The target is a DUF2147 domain-containing protein from Alphaproteobacteria.

Target sequence: MHQMKCVPFAVVVGLTALAGSASAAPSRGVFGHWLTDDGAGIVEVKRCGASLCGTLVRVLDPKAPAHDINNPDASLRGRPLVGVPIIYGMHPDGDGWKGGRAYDPKAGRSYRASLALGEKGRLDVTGCILFLCQTKHWTRVAEESGR

Starting binder sequence: SDEEKEEFKKFLIDLIFDKGQNKLFKPLIDAAYELKAAAEAGGGADDDELLEKLQKVYYEVLKSNQ

The predicted pose of the binder on its target:
Amino acid sequence: MHQMKCVPFAVVVGLTALAGSASAAPSRGVFGHWLTDDGAGIVEVKRCGASLCGTLVRVLDPKAPAHDINNPDASLRGRPLVGVPIIYGMHPDGDGWKGGRAYDPKAGRSYRASLALGEKGRLDVTGCILFLCQTKHWTRVAEESGR
Amino acid sequence: SDEEKEEFKKFLIDLIFDKGQNKLFKPLIDAAYELKAAAEAGGGADDDELLEKLQKVYYEVLKSNQ
Repeated sequence: MHQMKCVPFAVVVGLTALAGSASAAPSRGVFGHWLTDDGAGIVEVKRCGASLCGTLVRVLDPKAPAHDINNPDASLRGRPLVGVPIIYGMHPDGDGWKGGRAYDPKAGRSYRASLALGEKGRLDVTGCILFLCQTKHWTRVAEESGR
Repeated sequence: SDEEKEEFKKFLIDLIFDKGQNKLFKPLIDAAYELKAAAEAGGGADDDELLEKLQKVYYEVLKSNQ
């Protein structure tokens, strides 16, 4: 009769708390890359001087033209759609950015605009014509360029 | 009434910011942008006056499409 000996093995796994930690990607607030509410493109929001600029950096709509053909200014219609200013003329105001404009190249129209971070890390883009306003919600592009 | 004004405002917002262009009410959309341009040039009309102007265009569009 031989007695079997099991080696007691107690491993304190102190790493389980790390699995639950939300590693904070750097928060850039309103800055970064944003998928538009209709999914048609990606806008990069960055500082430009004392203002804030949003530039169309990618077109995802396969039916979109290569150029800014719907622009009301005929001299601008030849410019590439990628690189077009989408958001401009913003300045800081409280928790957001206000006093700017948004340009929709699909409609060939611009709006008075403001930006703020919204729920779930979305970008709330408010556009107005006169006293008539609508807020759209853009989603942050998940990418490694969170710097 | 105030309720009718709010319903018309909501209709205008949906119309103006609609992603698929509305050809029937294009004259109403164009009128909104003309009033925007006039207001930016220093026009002093209040919101109710602007809403009444847009409502008049709305009814003109309805009449012309009977």

All structures and outcomes below come from a structural model, so they are plausible predictions that no experiment has checked.

## Trial 1

Problem: The starting binder is the first template. Its K9 rests on target F131 and L132, K19 has no steady partner, and D30 and E40 form salt bridges with target R109 and R101. What do K9S, K19S, D30S and E40N do together?

Solution: The variant is predicted to bind far worse, and the model cannot place it reliably. Losing salt bridges and a long side chain's contact probably hurts, though no single swap can be blamed.

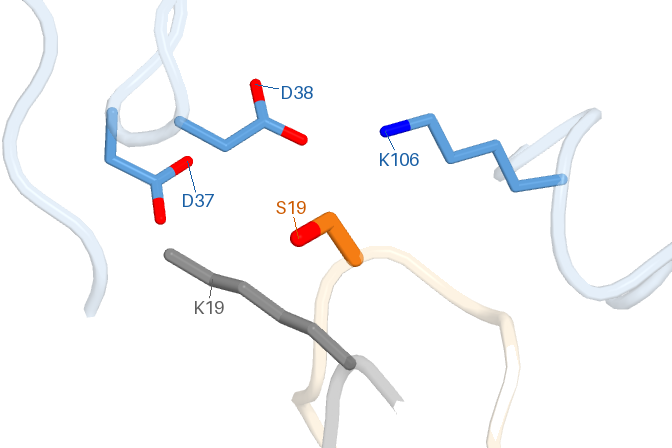
K19S with target D37, D38 and K106; close-ups show the old side chain in gray, the new in orange and target residues in blue. Dashes in these pictures mark polar contacts in a single prediction; only those that persist from model to model count as bonds in the text.

## Trial 2

Problem: Binder F17, on helix 1, nestles among target Y111, G127, C128, C133 and Q134. How does F17N fare?

Solution: It is a large predicted loss. The binder docks differently, with N17 hydrogen bonding to target R109 and Y111. A small amide seems unable to replace the ring's broad nonpolar face.

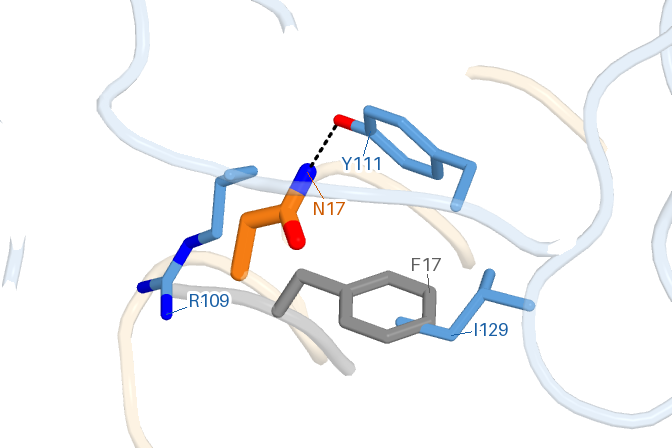
F17N with target R109, Y111 and I129, the old binder overlaid on the new pose.

## Trial 3

Problem: F17Y adds a hydroxyl to the same binder ring, beside target Y111 and the cysteines. What follows?

Solution: The modelled interaction gets much weaker. Y17 still meets target Y111 and Q134 and hydrogen bonds to the G127 backbone, but it leaves C128 and C133. Accommodating the polar tip may pull the ring out of its seat.

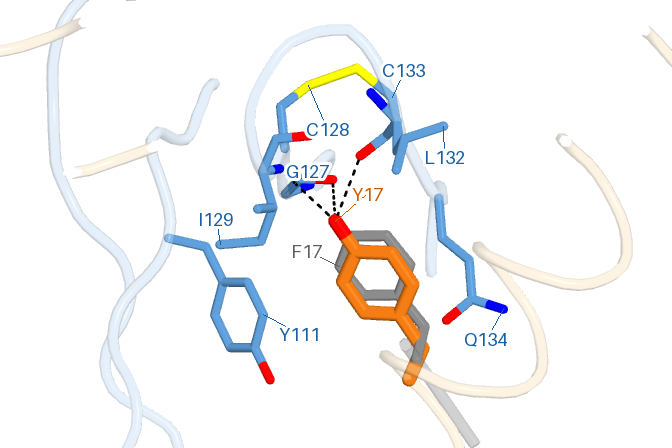
F17Y with target Y111, G127, C128, C133 and Q134.

## Trial 4

Problem: Binder K36, on helix 2, lies against target I129 and L130, near the like charge of R101. What comes of K36L?

Solution: Predicted binding is about unchanged, so the template stays. L36 touches target I129 through L132. Binder E40 gains a salt bridge with target R112 and a hydrogen bond to the L130 backbone, and the F17 backbone bonds to target K136. These extra contacts bring no clear benefit.

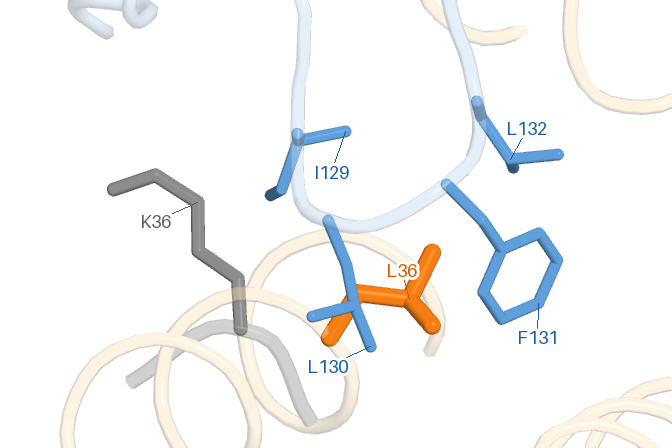
K36L with target I129 to L132, the old binder overlaid on the new pose.

## Trial 5

Problem: Binder K19 has no regular contact, D30 pairs with target R109, A39 grazes L130, and D47 leans on F131. What is the effect of K19L, D30N, A39R and D47E?

Solution: This is a far poorer predicted binder, with no trustworthy docked position. Neutralizing D30 may contribute, as may putting an arginine near an arginine-rich surface, but the effects cannot be separated.

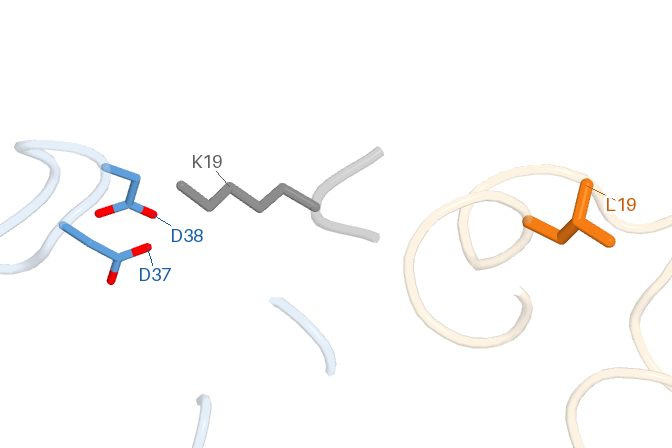
K19L with target D37 and D38, the variant overlaid on the earlier pose.

## Trial 6

Problem: Binder I16 brushes target Y111, I129 and L132. Binder I29 skims target R109, D30 pairs with it, and D47 meets F131. How do I16V, I29L, D30Y and D47E play out?

Solution: They are predicted to destabilize the complex greatly. V16, L29 and E47 contact target I129, R109 and F131 respectively, but Y30 finds no steady partner and binder K9 slips off L132. The missing D30 salt bridge is a suspect, although other swaps accompany it.

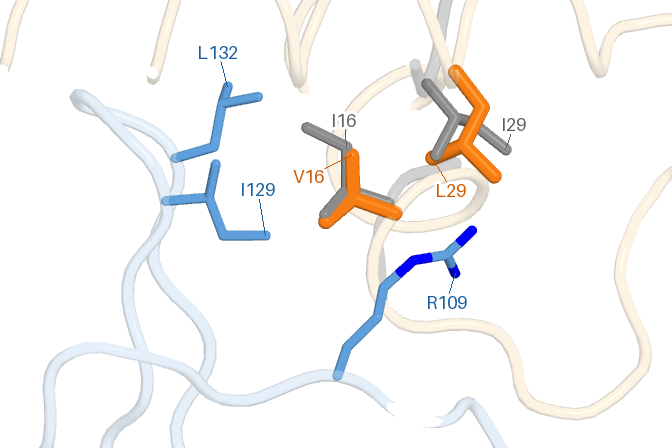
I16V and I29L with target R109, I129 and L132.

## Trial 7

Problem: Binder L50, on helix 3, sits against the target's loop residues L130 and F131. What does its isomer do in L50I?

Solution: The variant is predicted to bind better and becomes the template. I50 keeps the same partners, while the binder's F17 backbone gains a hydrogen bond to target K136 and Q21 reaches K106. Branching closer to the backbone may seat the binder better while preserving nonpolar bulk.

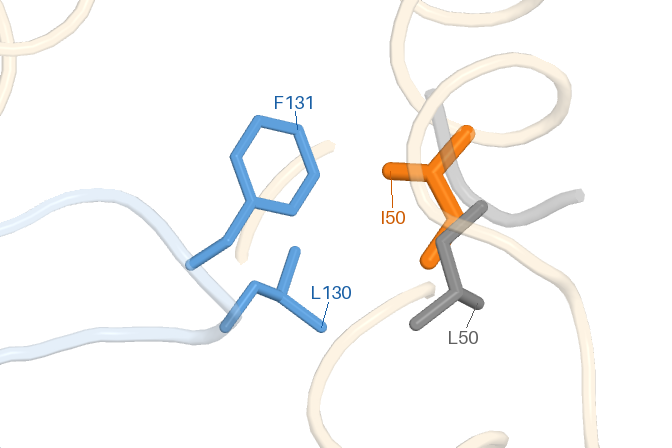
L50I with target L130 and F131.

## Trial 8

Problem: Binder Q21, in a loop, now touches target K106. How does Q21R compare?

Solution: The modelled interaction holds roughly steady, and the template is kept. R21 also touches target K106. Its flexible side chain may let the like charges stay apart.

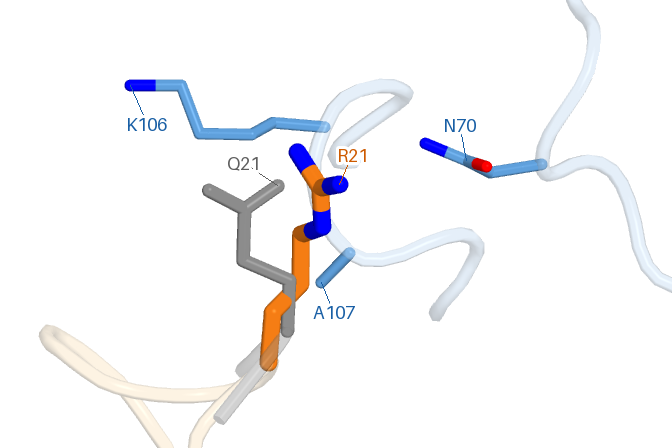
Q21R with target N70, K106 and A107.

## Trial 9

Problem: Binder L12 contacts target L132, while L35 and A39 graze L130. Binder D18 hydrogen bonds to target Q134 and forms a salt bridge with K136, but lies near target D37. What happens with L12Q, D18T, L35K and A39E?

Solution: The result is a large predicted loss, with no dependable placement. Surrounding the target's nonpolar loop with polar and charged groups is a plausible cause, as is losing D18's bonds.

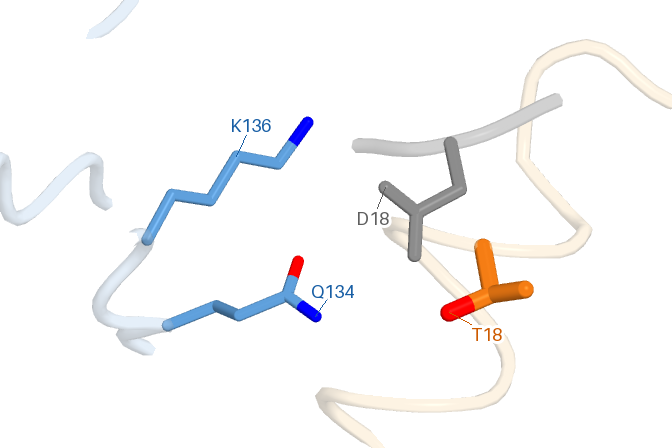
D18T with target Q134 and K136.

## Trial 10

Problem: In this template, binder F17 also reaches target I129 and L132, alongside Y111, the cysteines and their neighbours. What does F17I do?

Solution: The variant is predicted to bind much worse, and its position becomes uncertain. Isoleucine is nonpolar, but probably too short and the wrong shape to cover the same surface.

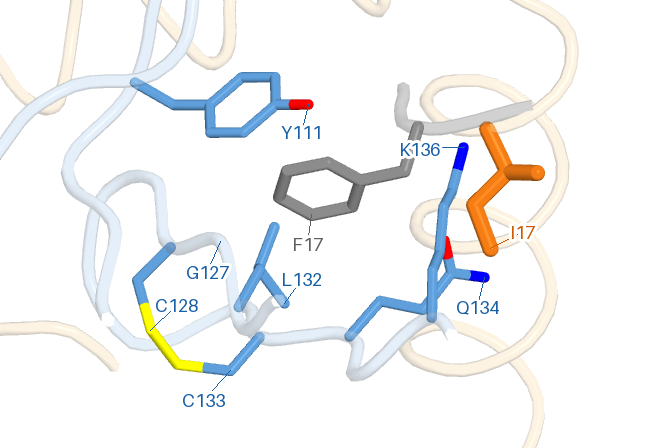
F17I with target Y111, C128, L132 and C133, the variant overlaid on the earlier pose.

## Trial 11

Problem: Binder I16, on helix 1, rests against target I129. What is the effect of I16V alone?

Solution: The modelled interaction gets weaker. V16 still touches target I129, so the contacts offer little explanation. With one carbon fewer, it may fill the space less snugly.

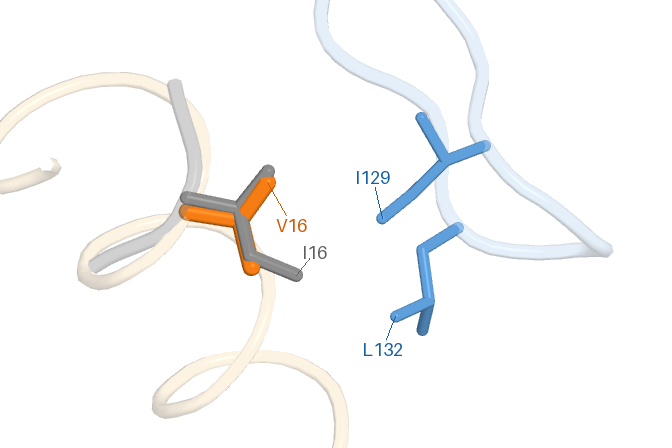
I16V with target I129 and L132.

## Trial 12

Problem: Binder Y33, on helix 2, lies across target R109 and I129. How does Y33D fare?

Solution: It gives a poorer predicted binder. D33 forms a salt bridge with target R109, but the I129 contact disappears, binder D30 loses its own bridge to R109, and Q21 leaves K106. The swap apparently just relocates a charge pair while giving up the ring's contact area.

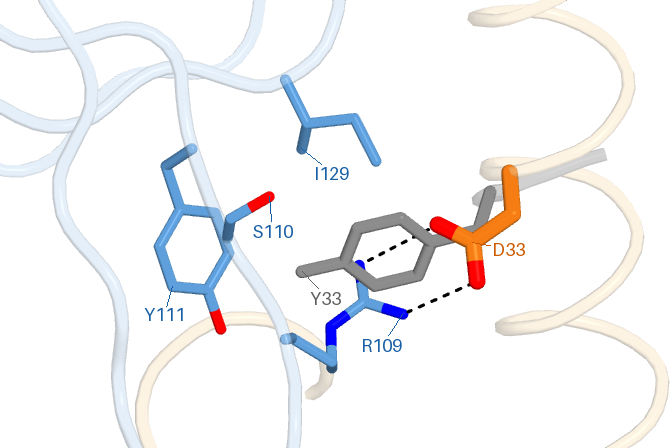
Y33D with target R109, S110, Y111 and I129.

## Trial 13

Problem: Binder L35, also on helix 2, only skims target L130. What does L35Y change?

Solution: Predicted binding stays about level, and the template stands. Y35 makes the same glancing contact, suggesting that the added bulk lies mostly outside the interface.

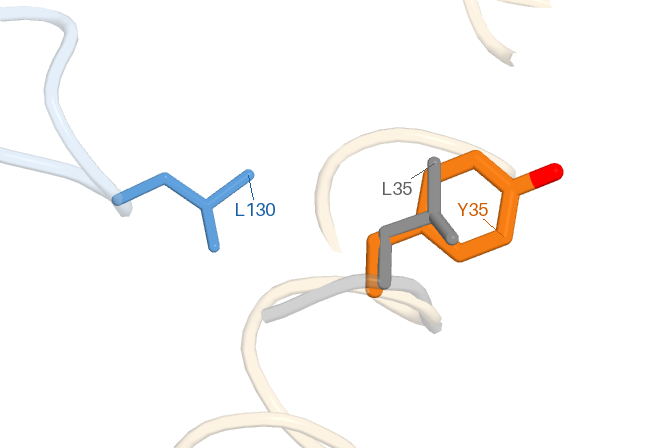
L35Y with target L130.

## Trial 14

Problem: I16M places a longer, unbranched side chain where binder I16 meets target I129. What is the result?

Solution: The swap is predicted to destabilize the complex. M16 keeps that contact, but binder F17 loses target L132 and its backbone bond to K136. Binder D18 loses its bond to target Q134, and K19 approaches the like charge of K136. Together with valine's result, this suggests that isoleucine's size and shape help position this stretch of the binder.

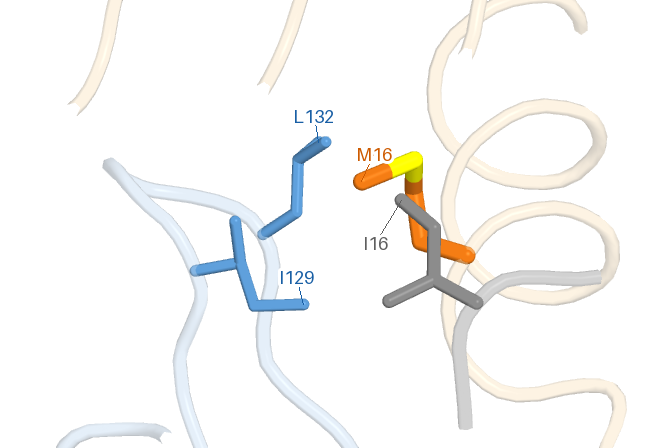
I16M with target I129 and L132.

## Trial 15

Problem: Binder F17 spans the target surface from Y111 to C133 and Q134. Where does F17L leave the design?

Solution: It becomes a much poorer predicted binder that the model cannot dock with assurance. Taken together, the swaps here suggest that the site needs a flat aromatic ring without a polar tip.

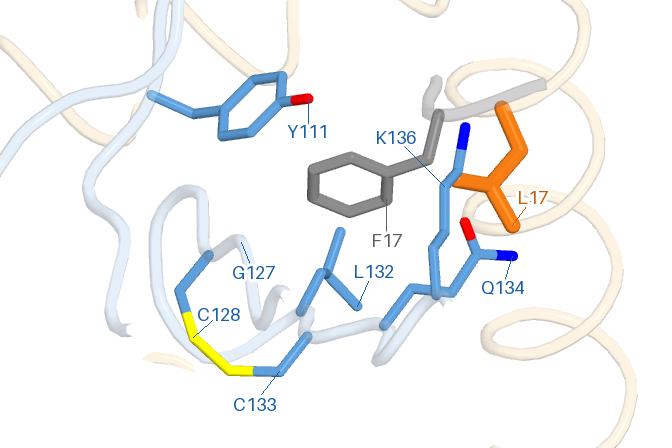
F17L with target Y111, C128, L132 and C133, the variant overlaid on the earlier pose.

## Trial 16

Problem: Binder I50 presses on target L130 and F131. What comes of I50G?

Solution: The modelled interaction weakens sharply. G50 retains only faint contact with target F131, and binder L35 settling against L130 does not compensate. Glycine probably leaves a gap and may also loosen helix 3.

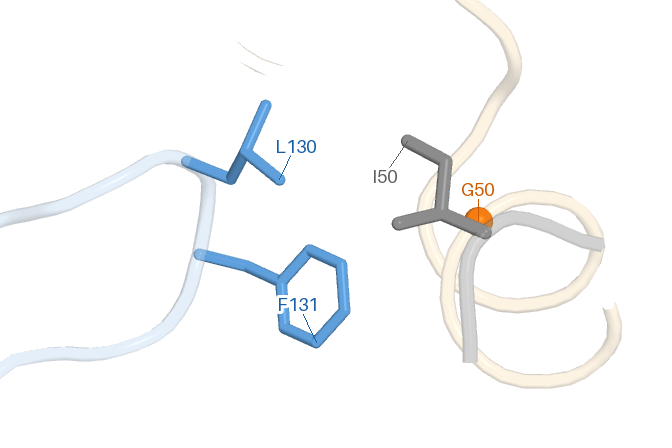
I50G with target L130 and F131.

## Trial 17

Problem: Q21N shortens the binder loop residue that touches target K106. How does it compare?

Solution: This is a predicted gain, and N21 joins I50 in the template. It still touches target K106, so the contacts do not explain the difference. Asparagine may suit the loop's backbone shape better than glutamine or arginine.

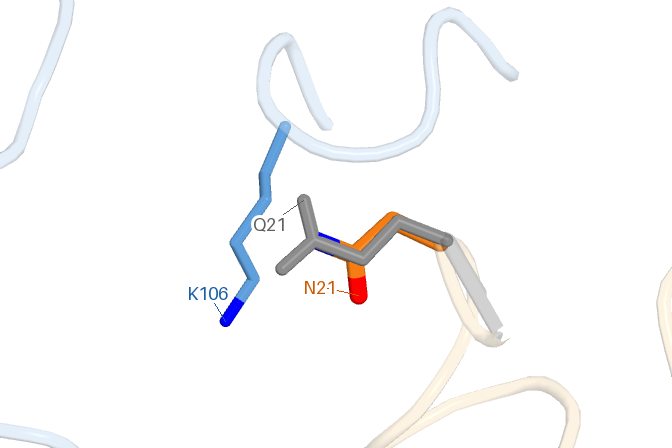
Q21N with target K106.

## Trial 18

Problem: Binder S1 has no steady contact, and D18 bonds to target Q134 and K136 near the like-charged D37. Binder K36 meets target I129 and L130 near R101, and D47 touches F131. What do S1G, D18N, K36D and D47E do together?

Solution: They are predicted to stabilize the complex, and all enter the template. G1 remains unengaged, N18 hydrogen bonds to target K136, and E47 stays on F131. D36 keeps target I129 and L130, adding a salt bridge with R112 and a hydrogen bond to the L130 backbone. Binder E40 also pairs with R112, and L35 closes onto L130. Replacing like-charge encounters with compatible pairings probably helps, but no swap can be credited alone.

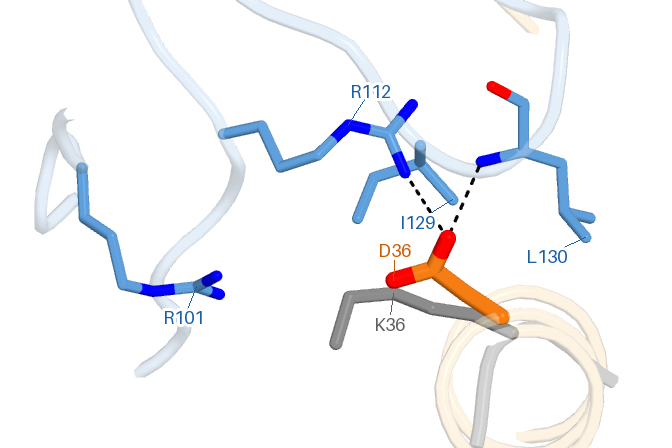
K36D with target R101, R112, I129 and L130.

## What the target wants

The best design carries S1G, D18N, Q21N, K36D, D47E and L50I. It is predicted to bind far better than the start, with a confidently modelled interface.

Final binder sequence: GDEEKEEFKKFLIDLIFNKGNNKLFKPLIDAAYELDAAAEAGGGADEDEILEKLQKVYYEVLKSNQ

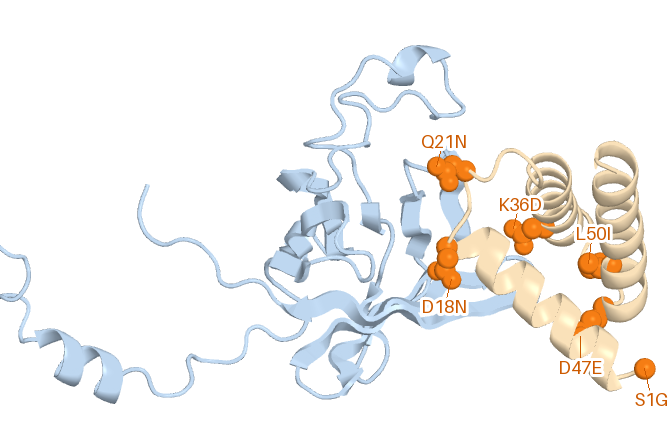
The final complex, with the target pale blue, the binder pale orange and side chains that differ from the start as orange spheres.

The predictions favor a close nonpolar fit around target I129 to L132 and the adjoining strands. Binder position 17 wants phenylalanine, and positions 16 and 50 do best with isoleucine among the residues tried. Y33 covers target R109 and I129. Binder K9, L12, I13, E47 and L51 complete the contact around target F131 and L132, though none was tested alone. Position 35 accepts leucine or tyrosine.

Around this core, the model favors acidic binder residues facing the target's arginines, with D30 at R109 and D36 and E40 at R112, and asparagine at 18 beside target K136. That evidence comes mostly from combined swaps. Asparagine at 21, beside target K106, helps on its own.

The predictions argue against replacing F17, resizing I16, stripping the side chain from position 50 or trading Y33 for an acid. They also suggest keeping D30, since every variant lacking it fares far worse, although each carries other swaps too.